# Designing an antibody Fv against ribosomal protein uS17

An arginine near the C-terminus of bacterial uS17, a protein of the small ribosomal subunit, is the landmark of this site. It projects from a loop just beyond an exposed β-strand, offering a positive charge and a long, packable side chain.

The target sequence: MREGGPVLKKADKQKQRRRPKQGRVVKKSGDKSILIEVVRREKHPMYGKIIKKRKKFMVHDEENKAQIGDAVTFIESRPISKKKRWKLLSISRVRNS

The starting Fv: VH: QVQLVQSGAEVKKPGSSVKVSCKASGGSFINNAISWVRQAPGQGLEWMGWIPTGFGKTNYAQKFQGRVIITADESSNTAYMELNSLKSEDTAVYYCAKYEELLTLTGGRTTYELRDIWGQGTMVTVSS VL: DIVLTQTPLSLPVSLGDQASISCRSSQSLLDSDGNYYFHWYLQKPGQSPKLLIYKVSNRASGVPDRFSGSGSGTDFTLKISRVEAEDLGVYFCSQFLTPKNLTFGAGTKLELK

Predicted complex (target, then binder):
């Protein structure tokens, strides 16, 4: 079976789609701005074991509804500011002490 | 969309242990918190404890402290409840459940929903 | 622990009847955020419990408007305006005032006469 075309072309098309991302709120970065950490699990191509990669996103929270620790979904949007190209879609919260 | 799928029924002898699994599946990865609740035949619901999967610590109901171990494996989206030193009184259906507040911020509208998501239950029978 | 006392424990009805179930808490369920963390669940025969009413009076998704909840402080009521066959089962009240202490009432079995 032959492998398909260049992986870069497929990856570029996927990056252009508006796909919701999931992560946790790790910091409130001022008014209407939150920092969200996304943890991605990947199999290392050489060693074969699962590794964790962490990426942080600056996300717009128009009504300041998010709290640190919330599980959230967010999506790419038109730039709200120079650093904010993401907006909050939903918050999933569990009462903790 | 999100489902909690539990391991199958078990028959155990007194004095042994049981470990029930609860896998989160569906359109998204869920690991906020998992609660464990049991129901003896013909009886009401009894909370056993829960594991938060971000902040906080695992908590057990006093009745089960020292006999129950609740854990989670993030890599497999699976929570576990292990109950030791089983007695006939431990015969019950064991449920995992997720309790969450969901705020949806679509189009400048905020909607609020409280959800409990329950597994299908796992019957554990303890008999000699 | 917070004790929830349900009455009645058994409620025989005919289809089309109005039904009313009470739940009393051993202490106020009002949180400092102004919410009552008090909920109702229905467990139909052979099924897992399912959220019916949350925070006293809010119907969960897909719950018909014949179900209503009310109450405050320590006293709460669930009403069904016209009982249908699909409403039969066991109703549990619950409280989740603190995340470390979830408790349930003993249940009220809604069954046909």
């Amino acid at each position: 079976m032959r492998e398909g075309g260049p992986v870069l072309k497929k990856a570029d098309k996927q990056k252009q789609r508006r796909r919701p991302k999931q992560g946790r709120v790790v910091k409130k970065s001022g008014d209407k701005s939150i920092l969200i950490e996304v943890v991605r699990r990947e199999k290392h191509p050489m060693y074969g074991k699962i590794i964790k990669k962490r990426k942080k996103f600056m996300v717009h929270d128009e009504e300041n509804k998010a709290q640190i620790g919330d599980a959230v979904t967010f999506i790419e949007s038109r730039p709200i500011s120079k650093k904010k190209r993401w907006k909050l879609l939903s918050i999933s919260r569990v009462r903790n002490s | 969309q999100v489902q909690l799928v539990q391991s199958g029924a078990e028959v155990k002898k007194p004095g042994s242990s049981v470990k029930v699994s609860c896998k989160a599946s569906g359109g998204s990865f869920i690991n906020n918190a998992i609660s464990w609740v049991r129901q003896a035949p013909g009886q009401g619901l009894e909370w056993m404890g829960w594991i938060p999967t971000g902040f906080g610590k695992t908590n057990y109901a006093q009745k089960f402290q020292g006999r129950v171990i609740i854990t989670a494996d993030e890599s497999s989206n699976t929570a576990y409840m292990e109950l030791n030193s089983l007695k006939s009184e431990d015969t019950a259906v064991y449920y995992c459940a997720k309790y969450e507040e969901l705020l949806t911020l679509t189009g400048g509208r905020t909607t609020y929903e409280l959800r409990d998501i329950w597994g299908q239950g796992t019957m554990v029978t303890v008999s000699s | 622990d917070i004790v929830l006392t349900q009455t009645p424990l058994s409620l025989p009805v005919s289809l089309g009847d109005q039904a009313s179930i009470s739940c009393r808490s051993s202490q106020s369920l009002l949180d400092s955020d102004g919410n009552y963390y008090f909920h109702w669940y229905l467990q139909k025969p052979g099924q897992s419990p399912k959220l019916l009413i949350y925070k006293v009076s809010n119907r969960a998704s897909g719950v018909p408007d014949r179900f209503s909840g009310s109450g405050s402080g320590t006293d709460f009521t669930l009403k069904i305006s016209r009982v249908e066959a699909e409403d039969l089962g066991v109703y549990f009240c619950s409280q989740f005032l603190t995340p470390k202490n979830l408790t349930f009432g003993a249940g009220t079995k809604l069954e046909l006469k």

All structures and binding outcomes here are computed, not measured. Numbering is sequential along each chain. Binder residues carry VH or VL, and other residues belong to the target. Each trial mutates the incumbent, the best design so far.

That arginine, Arg95, starts out surrounded by VL, forming a salt bridge with VL Asp31. CDR-H3 pairs with the strand through backbone hydrogen bonds to Leu89, Ile91 and Arg93.

## CDR-H3 and the flanking loops

The first trial is VH Pro52Ser/VL Thr98Glu. The proline, in CDR-H2, has no steady target contact, and the threonine, in CDR-L3, grazes Arg95. This binder is predicted to underperform the incumbent by a wide margin. No reliable pose emerges, so the cause is unclear, but adding acid near an arginine evidently guarantees nothing.

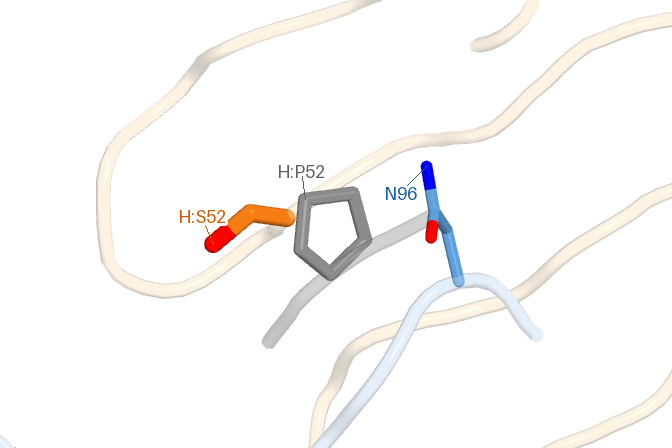
VH Pro52Ser near Asn96, with the old side chain gray, the new one orange and the target blue. Dashes in these pictures mark polar contacts in a single prediction; the description keeps to bonds found in a majority of the models.

VH Glu101Met/Thr104Leu changes CDR-H3, where the glutamate pairs its backbone with Arg93 and packs against it, while the threonine brushes Leu89 and Ser90. The predicted call is much worse. The model cannot place the complex with confidence. Removing negative charge beside a basic stretch may contribute.

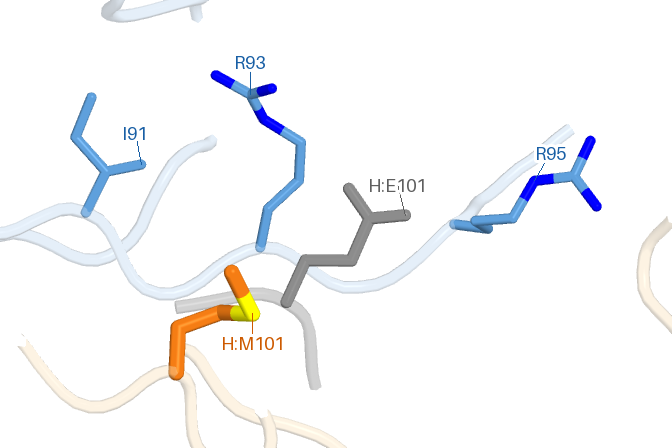
VH Glu101Met, overlaid on the earlier pose, with Ile91, Arg93 and Arg95.

VH Leu103Ala/Gly108Asp replaces a leucine that packs on Ile91 and bonds to its backbone, along with a glycine lying lightly against Glu63. With these mutations, binding is expected to decrease. The pose is uncertain. Alanine could leave Ile91 uncovered, and aspartate could repel Glu63.

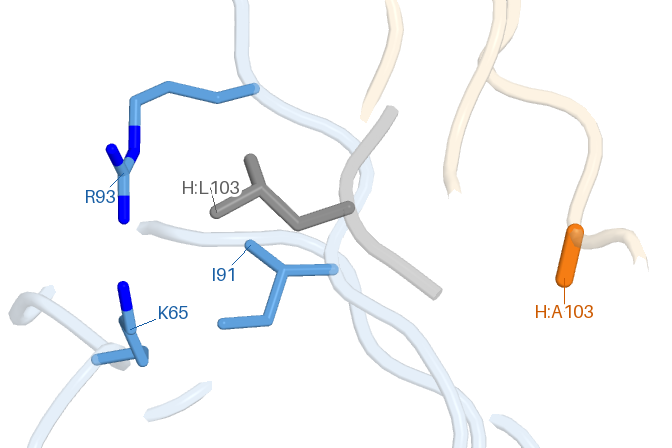
VH Leu103Ala, overlaid on the earlier pose, with Lys65, Ile91 and Arg93.

VH Phe55Ser/VL Tyr37Asp removes rings that rest on Gly69 and Arg95, respectively. If it is applied, predicted binding falls sharply. No dependable arrangement is found. Small polar side chains probably cannot replace the broad surfaces of these rings.

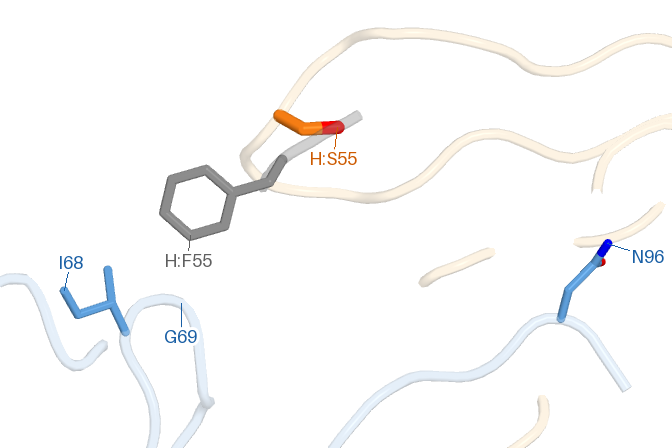
VH Phe55Ser with Ile68, Gly69 and Asn96.

VH Glu101Tyr/Leu105Met alters the partner of Arg93 and a leucine that packs on Leu88 and Leu89 while pairing with the Leu89 backbone. The variant is predicted to fall far short of the incumbent. Its placement is unresolved. The acid is lost again, though flexible methionine may also fit the leucine patch poorly.

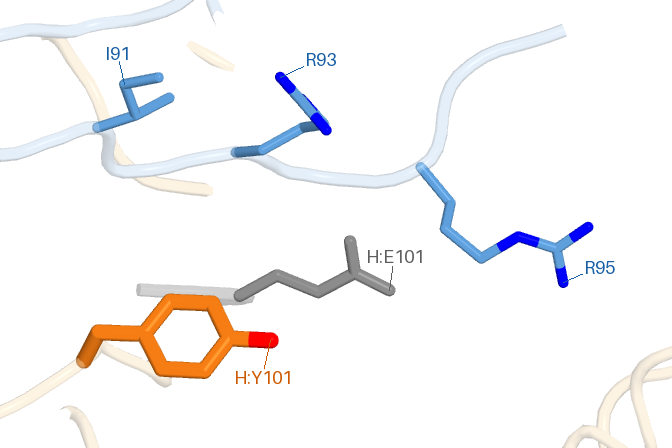
VH Glu101Tyr, overlaid on the earlier pose, with Ile91, Arg93 and Arg95.

## The Arg95 pocket and the strand

In VL Tyr37Leu/Phe96Met, the tyrosine packs on Arg95 and the phenylalanine hydrogen-bonds to it through the backbone. The computed verdict is worse. Without a trustworthy pose, one can only suspect that Arg95 misses the ring at VL 37, since aromatic faces suit its flat, charged guanidinium group.

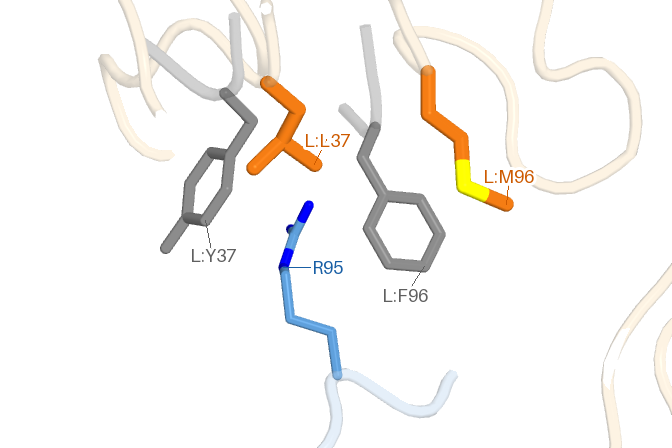
VL Tyr37Leu/Phe96Met, overlaid on the earlier pose, with Arg95.

VH Leu103Ile/Thr110Ser modifies the leucine on Ile91 and a threonine that hydrogen-bonds to Glu63. Binding is expected to drop relative to the incumbent. The complex is not confidently modelled. Both swaps preserve chemical character, which suggests that shape matters at one or both positions.

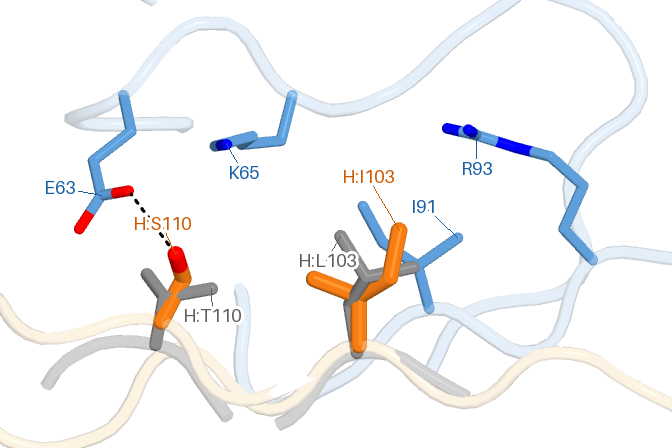
VH Leu103Ile/Thr110Ser with Glu63, Lys65, Ile91 and Arg93.

VH Leu105Ala/VL Phe96Tyr shortens the side chain on Leu88 and Leu89 and adds a hydroxyl to the residue whose backbone holds Arg95. Predicted binding goes down. No pose is convincing, but alanine plausibly leaves the leucine patch underfilled.

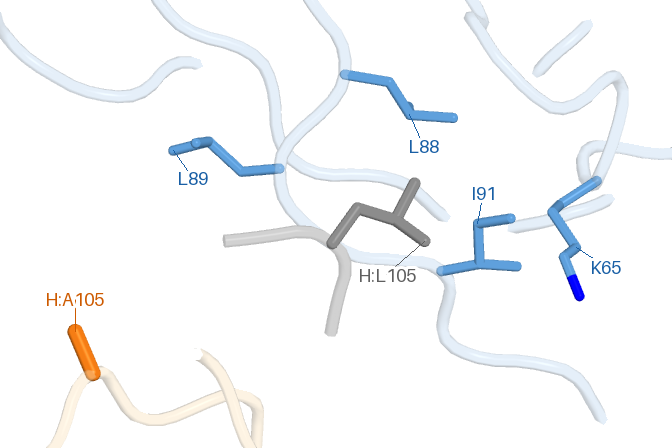
VH Leu105Ala, overlaid on the earlier pose, with Lys65, Leu88, Leu89 and Ile91.

VH Leu105Ile/VL Tyr37Trp revisits the leucine against Leu88 and Leu89 and the ring against Arg95. This binder is predicted to outbind the incumbent and takes its place. Both new residues keep their predecessors' contacts, including the backbone bond to Leu89. Isoleucine favors strand geometry and tryptophan offers arginine a broader face, so either could account for the gain.

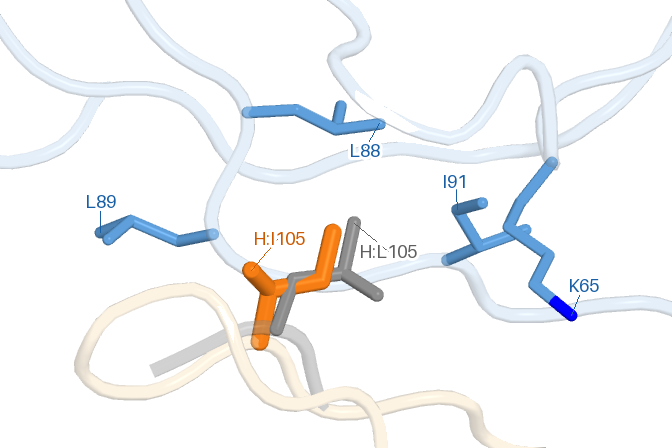
VH Leu105Ile with Lys65, Leu88, Leu89 and Ile91.

VH Glu101Ala/Ile105Tyr/Thr110Gln changes the partners of Arg93, the leucine patch and Glu63 together. The prediction is much worse, with no settled pose. Every replacement of VH Glu101 so far accompanies a large loss, which hints that its side chain matters, although it never changes alone.

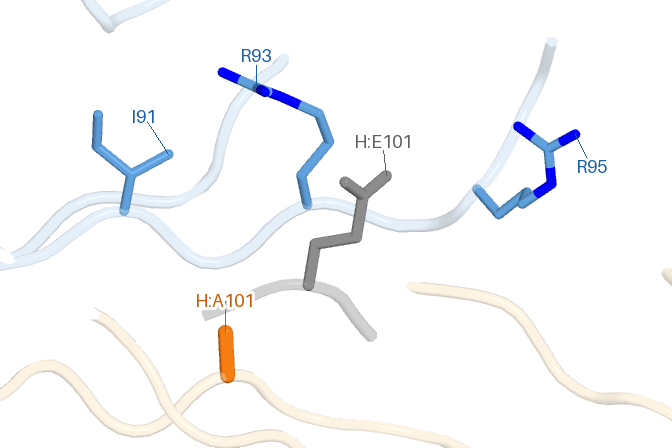
VH Glu101Ala, overlaid on the earlier pose, with Ile91, Arg93 and Arg95.

## CDR-H2, CDR-L3 and the middle of the strand

VH Gly54Tyr/VL Phe96Asn replaces a glycine with no steady contact and a phenylalanine that, in this incumbent, packs on Arg95 as well as bonding to it. Binding is expected to increase, and both mutations are carried forward. VH Tyr54 now packs on Arg24. VL Asn96 keeps the backbone bond but gives up the packing, and VL Pro99 loses its contact with the target's Asn96. The new ring on an arginine is the likelier source of the gain, though it is not isolated.

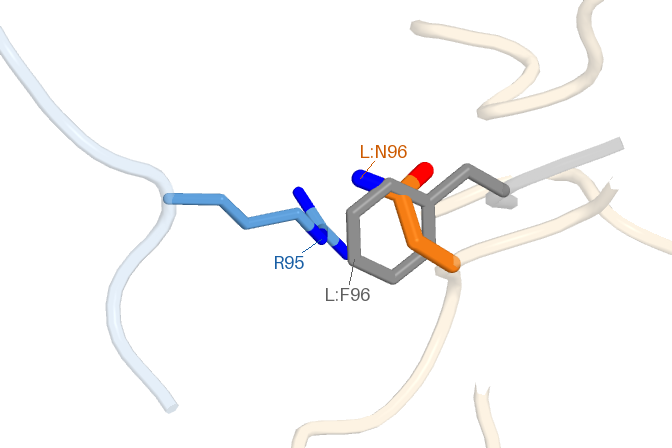
VL Phe96Asn with Arg95.

VH Pro52Val/Leu102Val changes the noncontacting proline and a leucine that skims Ser90, Ile91 and Ser92. With this pair, modelled binding declines. The pose shifts: VH Val52 grazes Asn96, VH Val102 no longer reaches Ser90, VH Asn31 gains packing on Arg24, and VH Leu103 leaves Lys65. The shorter residue at VH 102 may seat the loop less well.

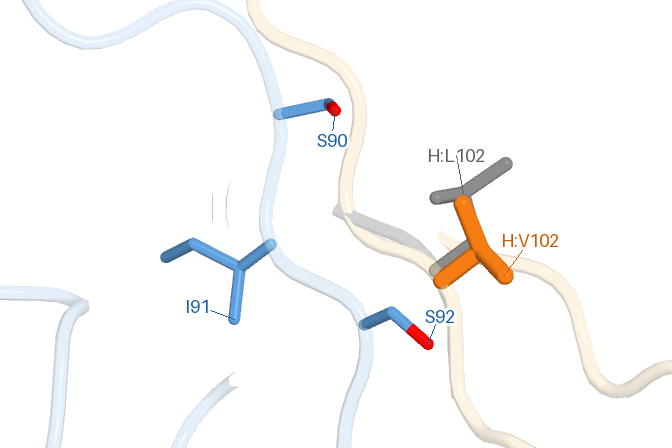
VH Leu102Val with Ser90, Ile91 and Ser92.

VH Leu102Val/Leu103Ile pairs the same valine with a change to the leucine that packs on Lys65 and Ile91. The variant is predicted to trail the incumbent. VH Ile103 holds Ile91 but not Lys65, and VH Ile105 loses its packing on Leu89, although VH Phe55 gains Ile68 and Gly69. Adjacent β-branched residues, which fork close to the backbone, may fit awkwardly here.

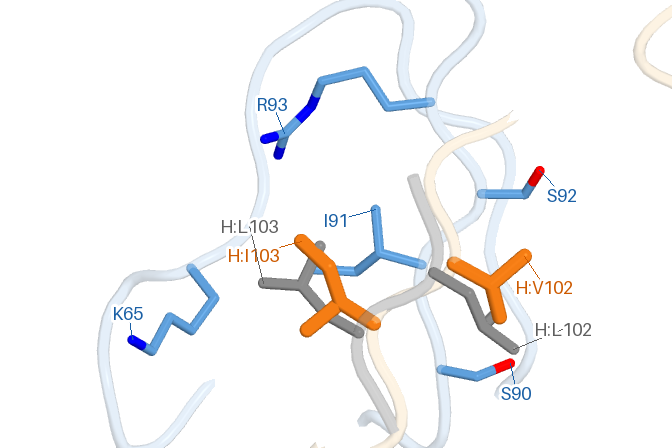
VH Leu102Val/Leu103Ile with Lys65, Ser90, Ile91, Ser92 and Arg93.

VH Pro52Val/Phe55Tyr/Leu103Phe alters two CDR-H2 residues that currently lack steady contacts, plus the leucine on Lys65 and Ile91. The predicted call is better, making this the incumbent. VH Val52 packs on Val94 and VH Tyr55 brushes Gly69. VH Phe103 keeps the backbone bond and spans Ile91 and Arg93 instead of reaching Lys65. VH Asn31 also hydrogen-bonds to Arg24 and packs on it and Ala71. The broader coverage probably helps, but credit is shared, and VH Pro52Val has already appeared in a losing pair.

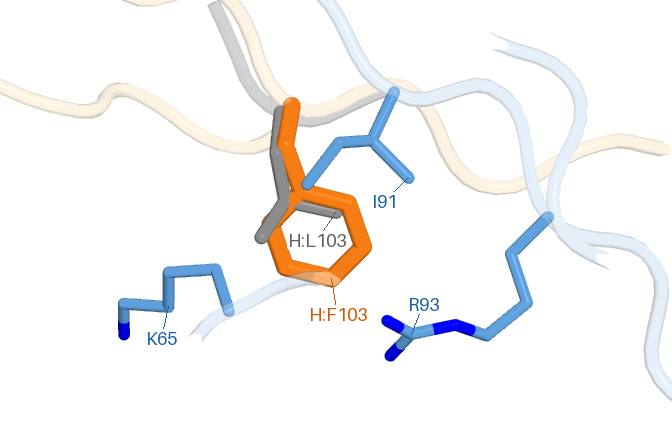
VH Leu103Phe with Lys65, Ile91 and Arg93.

VH Thr53Val/Phe103Ile changes a threonine without steady contacts and the ring across Ile91 and Arg93. Binding is expected to weaken. VH Val53 makes no steady contact either, and VH Ile103 retains Ile91 but loses Arg93. Packing of VH Asn31 on Arg24 and VH Ile105 on Leu89 also disappears. The missing ring is a plausible cause.

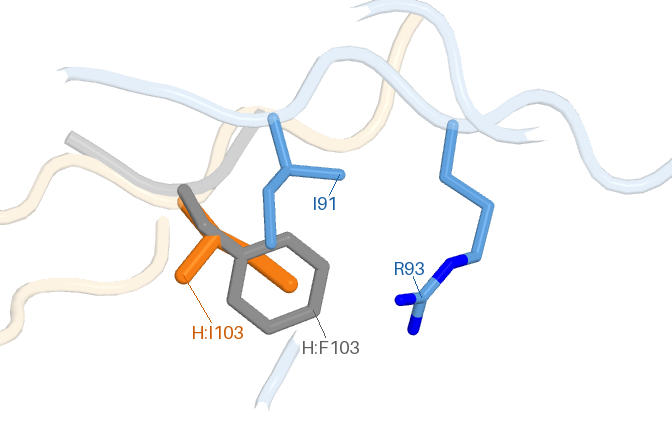
VH Phe103Ile with Ile91 and Arg93.

VH Phe103Ile/Gly107Asp replaces that ring again, along with a glycine that has no steady partner. If it is applied, predicted binding goes down. The aspartate finds no partner, and although VH Ser28 gains a hydrogen bond to Gln22, the same packing on Arg93 and Leu89 is lost. This repetition in different company points to isoleucine at VH 103 as the likely liability.

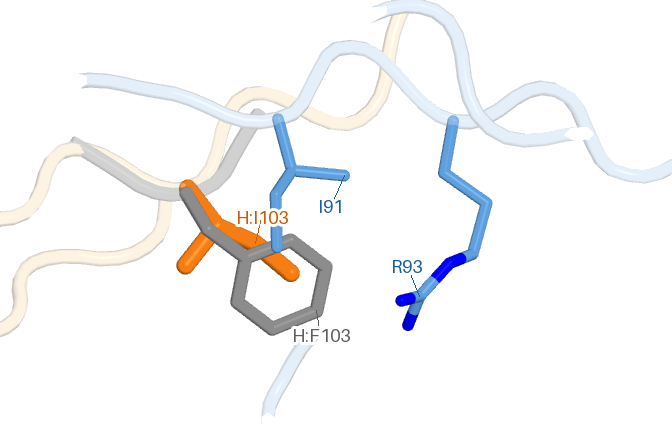
VH Phe103Ile beside Ile91 and Arg93.

## The assembled interface

The best design combines VH Pro52Val/Gly54Tyr/Phe55Tyr/Leu103Phe/Leu105Ile with VL Tyr37Trp/Phe96Asn. It is predicted to bind far better than the starting Fv, and its interface is modelled with confidence.

Its sequence: VH: QVQLVQSGAEVKKPGSSVKVSCKASGGSFINNAISWVRQAPGQGLEWMGWIVTYYGKTNYAQKFQGRVIITADESSNTAYMELNSLKSEDTAVYYCAKYEELFTITGGRTTYELRDIWGQGTMVTVSS VL: DIVLTQTPLSLPVSLGDQASISCRSSQSLLDSDGNYWFHWYLQKPGQSPKLLIYKVSNRASGVPDRFSGSGSGTDFTLKISRVEAEDLGVYFCSQNLTPKNLTFGAGTKLELK

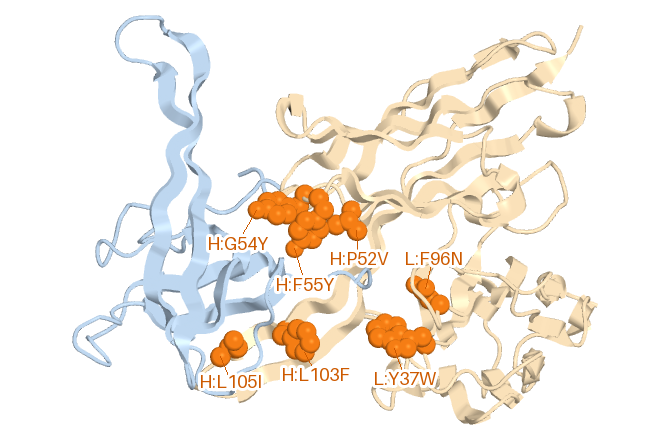
The final complex, with the target pale blue, the binder pale orange and the side chains that differ from the start as orange spheres.

The predictions favor a CDR-H3 that pairs with the backbone of Leu89, Ile91 and Arg93 and covers the strand with well-shaped side chains. That means glutamate at VH 101, leucine at VH 102, phenylalanine at VH 103 and isoleucine at VH 105, with VH Thr110 bonding to Glu63.

They also favor aromatic rings against arginines: VL Trp37 on Arg95, VH Tyr54 on Arg24 and VH Phe103 on Arg93. VL 96 bonds to Arg95 through its backbone and can do without a ring, while VH Val52 supplies compact hydrophobic packing on Val94. The salt bridges from VL Asp31 to Arg95 and from framework VH Glu74 to Arg41 and Lys52 persist, but no trial tests them.

The predictions disfavor replacing VH Glu101, losing the ring at VL 37, shrinking VH 102, 103 or 105, placing isoleucine at VH 103, and adding acids merely because the target is basic. Since mutations always arrive in combination, each of these preferences remains an inference.